Engineering a nanobody against ribosomal protein eS6

A protein surface crowded with carboxylates is well served by water, and a binder must repay the cost of displacing that water. The site considered here, on small ribosomal subunit protein eS6 from Halogranum, poses this problem: aspartates and glutamates lie among small and aliphatic residues.

Target sequence: MADFKVVVADPDSGNTYQVDVDGQDANRFLGRSIGEEVDGAAVGLDEFTLELTGGSDKAGRPMRKDIAGPNLKEVLLEGGVGYEPSRDGERKRITVRGREVSEETVQINVKALGDGDVATALGEGDAEDEGEDADE

Starting nanobody: EVQLVESGGGLVQAGGSLRLSCAASGFTFSIQPMYWYRQAPGKEREWVAAIYAGGRTDYADSVKGRFTISRDNSKNTVYLQMNSLKPEDTAVYYCNVLARTSAGSYRRYWGQGTQVTVSS

Co-folded model of the target and the binder:
Amino acid sequence: MADFKVVVADPDSGNTYQVDVDGQDANRFLGRSIGEEVDGAAVGLDEFTLELTGGSDKAGRPMRKDIAGPNLKEVLLEGGVGYEPSRDGERKRITVRGREVSEETVQINVKALGDGDVATALGEGDAEDEGEDADE
Amino acid sequence: EVQLVESGGGLVQAGGSLRLSCAASGFTFSIQPMYWYRQAPGKEREWVAAIYAGGRTDYADSVKGRFTISRDNSKNTVYLQMNSLKPEDTAVYYCNVLARTSAGSYRRYWGQGTQVTVSS
């Protein structure tokens, strides 16, 4: 039922990786909010804990940490994502998604926390040290 | 397509040993970390052991010193040697890989599991 693209950021390398998550693993994200942690086992990265940093829904609306729950809300913004004011003090009502992951979510952004190397845990670590070496 | 098939489970008395095998196909086995998990009745799956492409291994504290993970890249097979088995090791054992799809994302794949039962 729930299917998510989980974008895992490795803060040590600056790289990101996409993991397709469904079924029982996807259920571990339902009901969790931006700022909360999920066991990395949910994406097969058991060495890590994942901190939710953001996400978006089916229509591309971003999730906002300051909005409780999983539902849409109109907010009045002076500036920021999705709104650039034409004058100082001008505000606009825009629709954003709350911070809680739901079945309306499509993408979940997370940061990998742990003592491992995310690339190594995915089987990617070998490419970094061999692919650049030229024999002469 | 990724396929994982576990075998080697069975009934054994406490203190005994078993060796589990997981035959793998559908991905580049030699470069992918491989994992063993287990799930006891009524409990969540828990990680047991990992083996990485370079041969490094890691174990859950509860099995450290008793279990040994190994791999044979020529047979595309990962093994779990389980020694000094205890009743609390009773579970279905699964092998697992997180492998890259053709679209470039990663996906988690599981085998069907093999039952290990340790009698007291």

Residues are numbered sequentially along each chain, not by an antibody convention. All structures are computed, and every effect on binding is a judgement drawn from a predicted interface rather than a measurement.

At the start, the binder's CDR3 loop pairs with the target strand at Gln18 and Asp20, CDR2 meets target Glu47, and CDR1 lies against target Gly123. Each mutant carries substitutions in the binder and is compared with its parent, the best design so far, called the incumbent.

1. When Ile31→Thr + Asp58→Lys is introduced, the complex is predicted to be tighter. In CDR2, Asp58 has no lasting contact, whereas Lys58 rests against target Glu47. In CDR1, residue 31 only grazes target Gly123 before and after, but neighbouring Gln32 gains a hydrogen bond to the backbone of target Leu122. Reversing a negative charge near a carboxylate plausibly helps, though the substitutions are not tested apart. Both are carried forward.

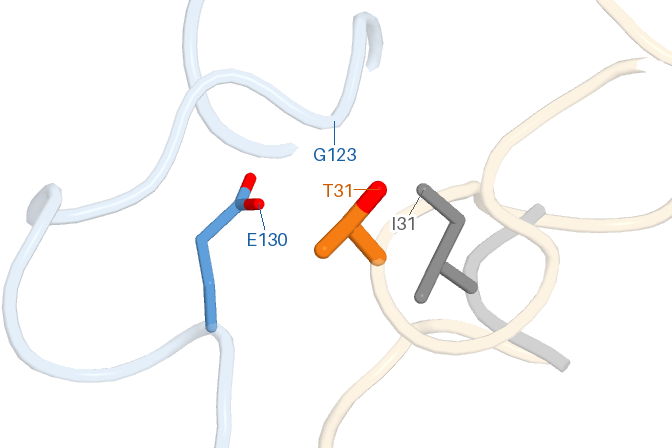
Ile31→Thr near target Gly123 and Glu130, with the old side chain gray, the new one orange and target residues blue. In every panel, a dashed line is a polar contact in that particular model; only those that persist from model to model count as bonds in the text.

2. In the Pro33→Ile + Leu98→Val mutant, the modelled interaction is greatly strengthened. Residue 33 of CDR1 keeps its contact with target Ala121 but leaves Gly123, while residue 98 of CDR3 moves from target Leu45 and Leu122 to Gly44, which binder Arg108 relinquishes. New hydrogen bonds join binder Thr31 to the target's Gly123 backbone, and binder Tyr35 to the target's Asp46 and Gly44 backbone. The pair seems to let neighbouring polar groups seat better, and this mutant becomes the incumbent.

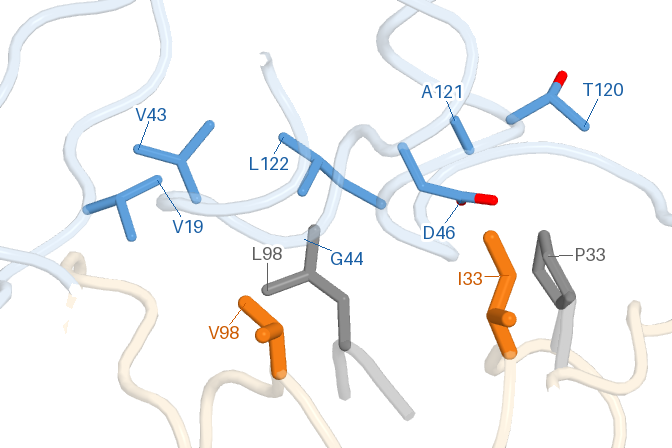
Leu98→Val and Pro33→Ile among target Val19, Val43, Gly44, Asp46, Ala121 and Leu122.

3. Bearing Tyr52→Arg + Arg107→Ser, the binder is expected to hold the target less strongly. Arg52 in CDR2 forms a salt bridge with target Glu47 but gives up the tyrosine's hydrogen bond to Asp46. Ser107 in CDR3 cannot replace the arginine's salt bridges with target Asp20 and Asp22. Binder Ile33, Tyr35 and Lys58 also lose contacts, so the new ion pair apparently falls short of its cost. The incumbent stands.

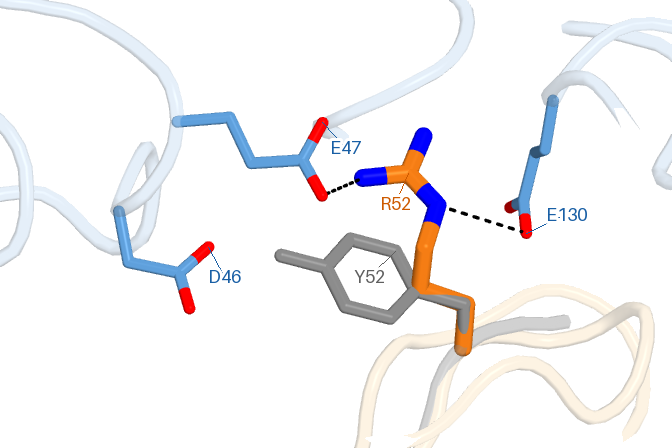
Tyr52→Arg beside target Asp46, Glu47 and Glu130.

4. Engagement of the target by the Arg56→Tyr + Arg108→His mutant is predicted to wane sharply. In the incumbent, Arg56 of CDR2 pairs with target Glu47, while Arg108 of CDR3 pairs with target Asp25 and hydrogen-bonds to the Ala41 backbone. The mutant cannot be placed reliably, so its contacts are unknown; lost positive charge is a reasonable suspect. Neither substitution is kept.

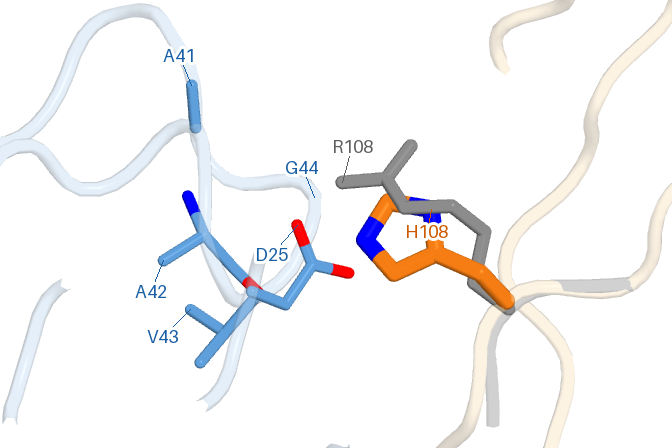
Arg108→His, overlaid on the incumbent's pose, near target Asp25 and Ala41 to Gly44.

5. The computed interaction of the Ser105→Met + Tyr106→Trp mutant loses much strength against the incumbent. Binder Ser105 hydrogen-bonds to target Gln18. Binder Tyr106 pairs its backbone with target Gln18 and Asp20, nestles among Tyr17, Val19, Leu122 and Glu124, and hydrogen-bonds to the last. Larger side chains may crowd this stretch of CDR3, but no dependable structure emerges to show it. The pair is discarded.

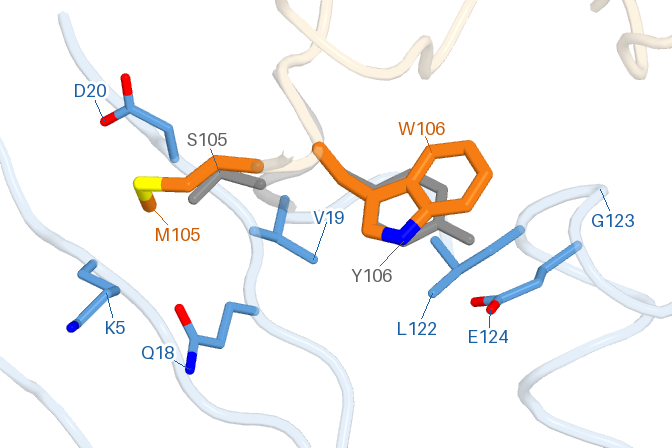
Tyr106→Trp and Ser105→Met with target Gln18, Val19, Asp20, Leu122 and Glu124.

6. When Tyr106→Trp + Arg108→Lys is introduced, the predicted complex is far weaker. Trp106 retains the backbone pairing but loses the contact with target Tyr17 and the hydrogen bond to Glu124. Lys108 still reaches target Asp25 and Ala41. Further away, binder Thr31 loses its hydrogen bond and framework Glu44 leaves target Gln24. These modest changes do not fully explain so large a decline. The incumbent remains.

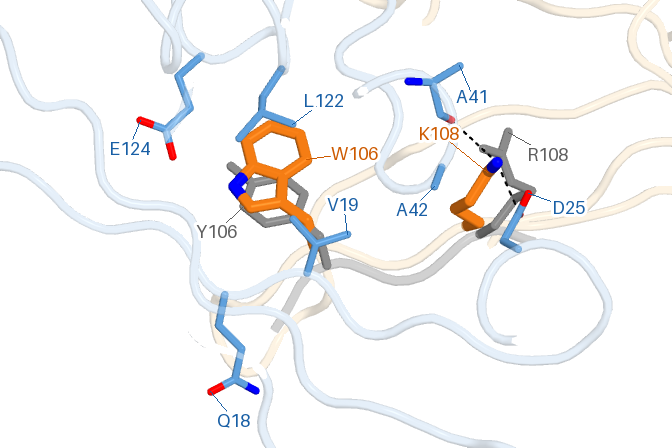
Tyr106→Trp and Arg108→Lys with target Val19, Asp25, Ala41, Leu122 and Glu124.

7. In the Tyr106→Ile + Arg108→Tyr mutant, the modelled interaction is greatly weakened, and no binding arrangement is trustworthy. Isoleucine offers a branched chain where a flat ring lies against target Val19 and Leu122, and tyrosine cannot form a salt bridge with target Asp25. Either could be responsible, and both are dropped.

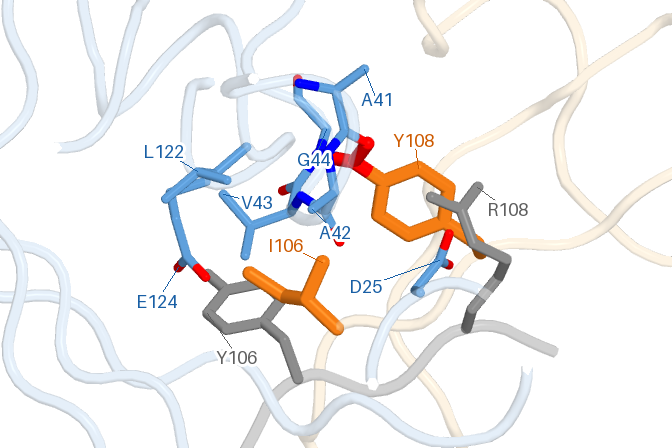
Tyr106→Ile and Arg108→Tyr with target Asp25, Ala41, Gly44, Leu122 and Glu124.

8. Bearing Arg56→Tyr + Arg107→Lys, the binder is predicted to bind much less strongly. Salt bridges give way to glancing contacts, Tyr56 with target Glu47 and Lys107 with target Asp20 and Asp22. Binder Thr31 and Tyr52 also lose hydrogen bonds. Since lysine keeps the charge, arginine's reach and broad guanidinium group may be what lets it span the aspartates. The incumbent is retained.

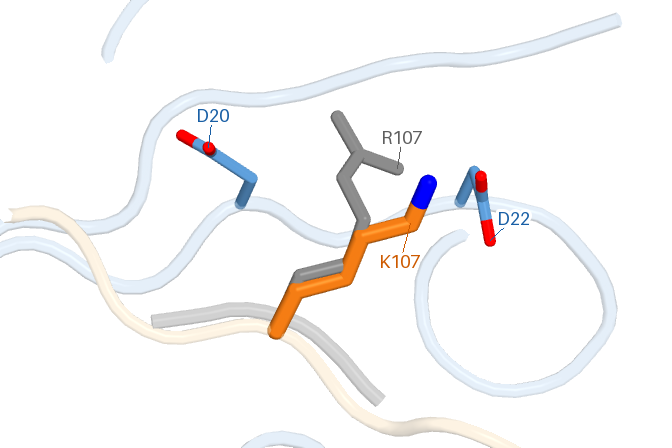
Arg107→Lys facing target Asp20 and Asp22.

9. Computed engagement by the Arg56→Lys + Arg107→His mutant falls steeply, leaving its position on the target uncertain. Lysine is shorter than the arginine that reaches target Glu47, and histidine, mostly neutral, is probably a poor partner for target Asp20 and Asp22. Neither goes forward.

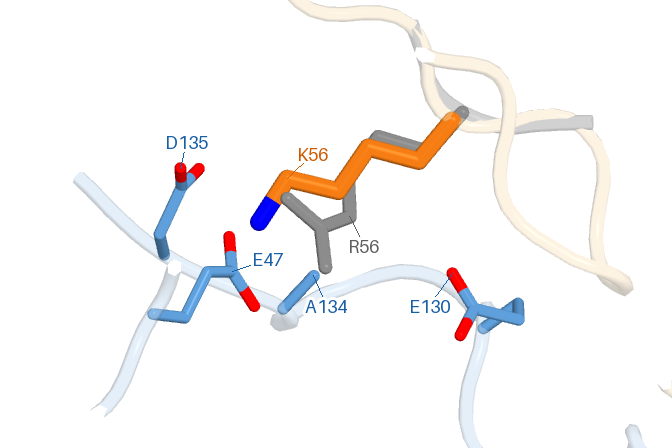
Arg56→Lys, overlaid on the incumbent's pose, near target Glu47, Glu130, Ala134 and Asp135.

10. The interaction made by the Tyr35→Asn + Ala53→Asp mutant is predicted to lose much of the incumbent's strength. Asparagine in CDR1 is probably too short to reproduce the tyrosine's hydrogen bonds to target Gly44 and Asp46. Ala53 in CDR2 merely brushes target Ala127, but an aspartate there brings negative charge toward an acidic segment. With no reliable model of the complex, both explanations are conjecture. The mutant is set aside.

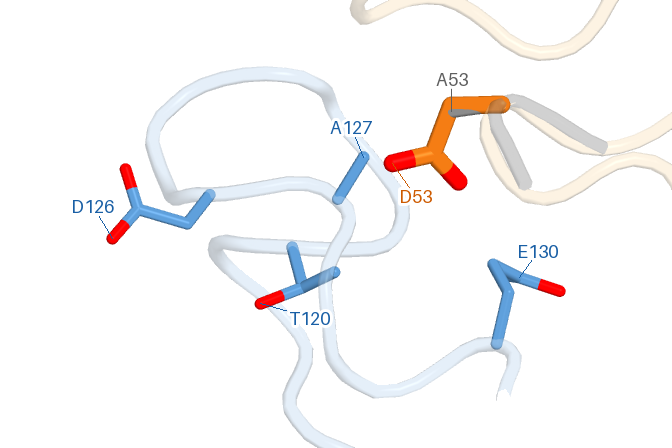
Ala53→Asp, overlaid on the incumbent's pose, near target Thr120, Asp126, Ala127 and Glu130.

11. When Thr31→Ile + Ala103→Asp is introduced, the complex is expected to be far weaker. Isoleucine lacks threonine's hydroxyl, and the hydrogen bond to the target's Gly123 backbone disappears. So do the links from binder Gln32 to target Leu122 and from binder Val98 to target Gly44. Residue 103 in CDR3 makes no persistent contact in either form, although its new charge could act at a distance. The incumbent stays.

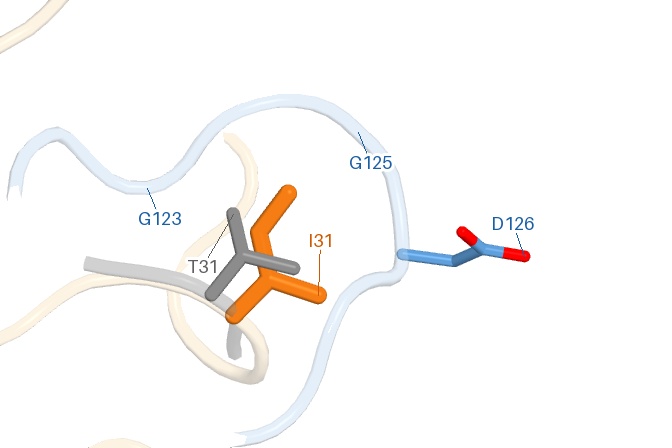
Thr31→Ile beside target Gly123, Gly125 and Asp126.

12. In the Tyr52→Ile + Arg107→Tyr mutant, the predicted interaction is weakened. Ile52 loses the hydrogen bond to target Asp46 and scarcely reaches Glu47, though binder Tyr35 now leans on that aspartate. Tyr107 lies against target Asp20 and Asp22 and hydrogen-bonds to the latter, a neutral contact that may only partly replace the salt bridges. The pair is not adopted.

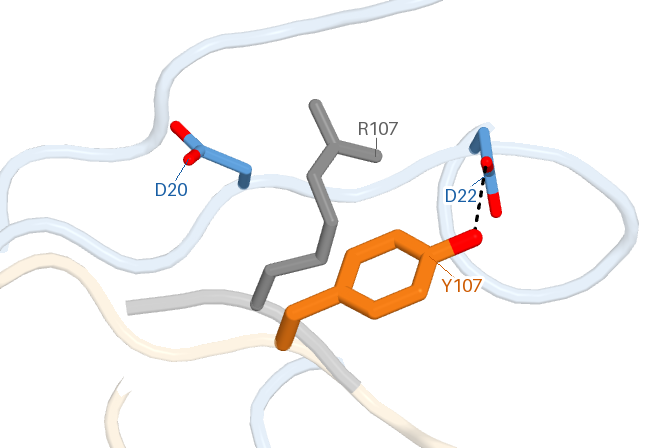
Arg107→Tyr facing target Asp20 and Asp22.

13. Bearing Arg56→Asn + Arg100→Tyr, the binder is computed to bind far less strongly. In the incumbent these arginines pair with target Glu47 and Glu124, from CDR2 and CDR3 respectively. Neutral replacements cannot form those salt bridges, a likely cause, although the mutant yields no credible complex to inspect. Both arginines stay.

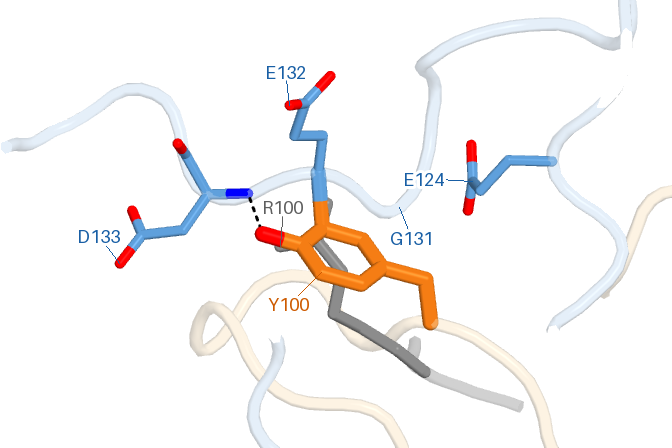
Arg100→Tyr near target Glu124, Gly131, Glu132 and Asp133.

14. Engagement of the target by the Ser102→Glu + Tyr106→Phe mutant is predicted to intensify. Phe106 preserves the backbone pairing and the packing against target Val19, Leu122 and Glu124, while giving up the Tyr17 contact and the hydrogen bond to Glu124. The hydroxyl therefore appears dispensable. Residue 102 in CDR3 has no stable partner before or after, so the contacts do not explain the gain. This mutant becomes the incumbent.

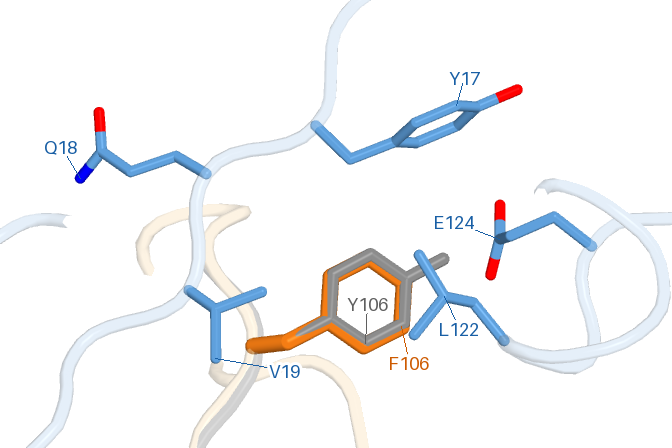
Tyr106→Phe among target Tyr17, Gln18, Val19, Leu122 and Glu124.

15. The modelled interaction of the Tyr35→Lys + Val98→Phe mutant loses a great deal of strength against the incumbent. Lys35 trades hydrogen bonds for a salt bridge with target Asp46, and Phe98 extends beyond target Gly44 to Val19 and Val43. The binder shifts, however: its Tyr52 and Arg108 gain contacts, but framework Glu44 parts from target Gln24 and Arg28, and framework Arg45 from Gln24. Local gains seem to come at the expense of overall fit, and neither substitution is kept.

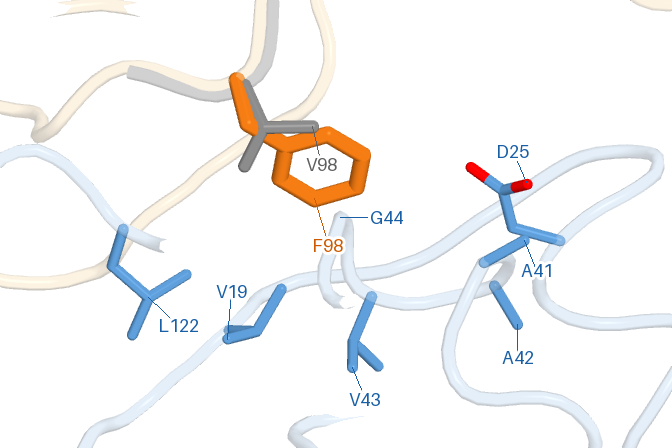
Val98→Phe among target Val19, Asp25, Val43, Gly44 and Leu122.

16. When Ile33→Met + Arg108→Ser is introduced, the predicted complex is much weaker and its geometry unresolved. Binder Ile33 only skims target Asp46 and Ala121, whereas binder Arg108 holds target Asp25 and the Ala41 backbone. Losing the arginine is the readier explanation, but methionine may contribute. The incumbent is unchanged.

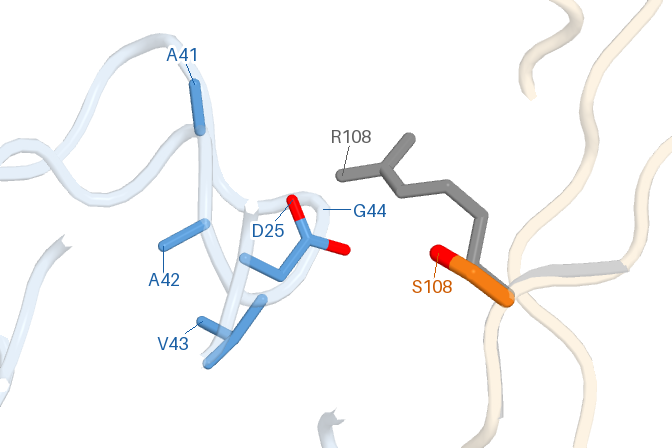
Arg108→Ser, overlaid on the incumbent's pose, near target Asp25 and Ala41 to Gly44.

17. In the Lys58→Asn + Phe106→Leu mutant, the computed interaction is greatly weakened. Asparagine forfeits the salt bridge that Lys58 now makes with target Asp46, and leucine may cover target Val19 and Leu122 less well than a ring does. No convincing placement is available to check either idea. Both are discarded.

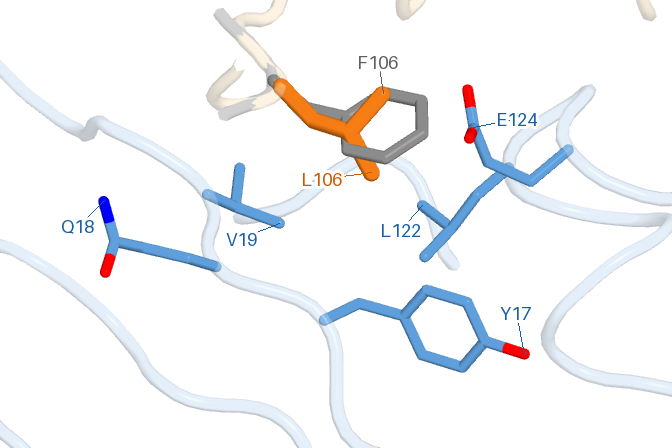
Phe106→Leu among target Tyr17, Gln18, Val19, Leu122 and Glu124.

The best design overall is mutant 14, which carries Ile31→Thr + Pro33→Ile + Asp58→Lys + Leu98→Val + Ser102→Glu + Tyr106→Phe. Its interface is modelled with confidence, and its predicted binding is far stronger than that of the start.

Final sequence: EVQLVESGGGLVQAGGSLRLSCAASGFTFSTQIMYWYRQAPGKEREWVAAIYAGGRTKYADSVKGRFTISRDNSKNTVYLQMNSLKPEDTAVYYCNVVARTEAGSFRRYWGQGTQVTVSS

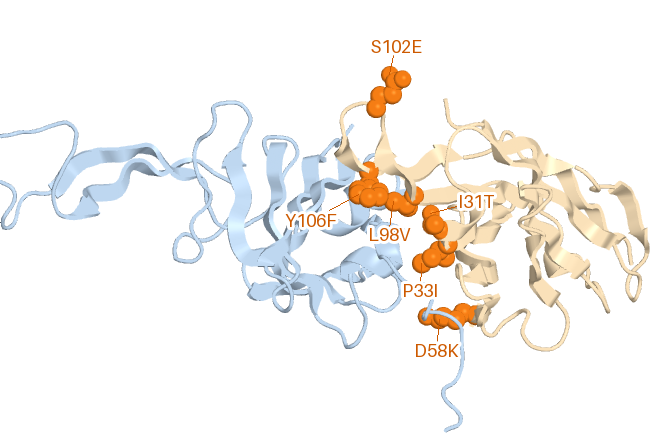
The whole final complex, with the target pale blue, the binder pale orange and side chains that differ from the start as orange spheres.

Because the substitutions come in pairs, preferences at single positions are inferences. The predictions favor a CDR3 whose backbone pairs with target Gln18 and Asp20, with a six-membered aromatic ring at binder position 106 lying on target Val19 and Leu122. Around it they favor cations matched to target carboxylates: Arg56 to Glu47, Lys58 to Asp46, Arg100 to Glu124, Arg107 to Asp20 and Asp22, and Arg108 to Asp25. Hydroxyl-bearing side chains at binder positions 31, 35, 52 and 105, Ile33 with a compact Val98, and framework contacts to target Gln24 and Arg28 complete the preferred surface. The predictions disfavor mutants that replace these arginines, even with lysine, put tryptophan or an aliphatic residue at binder position 106, or gain local contacts while displacing the framework.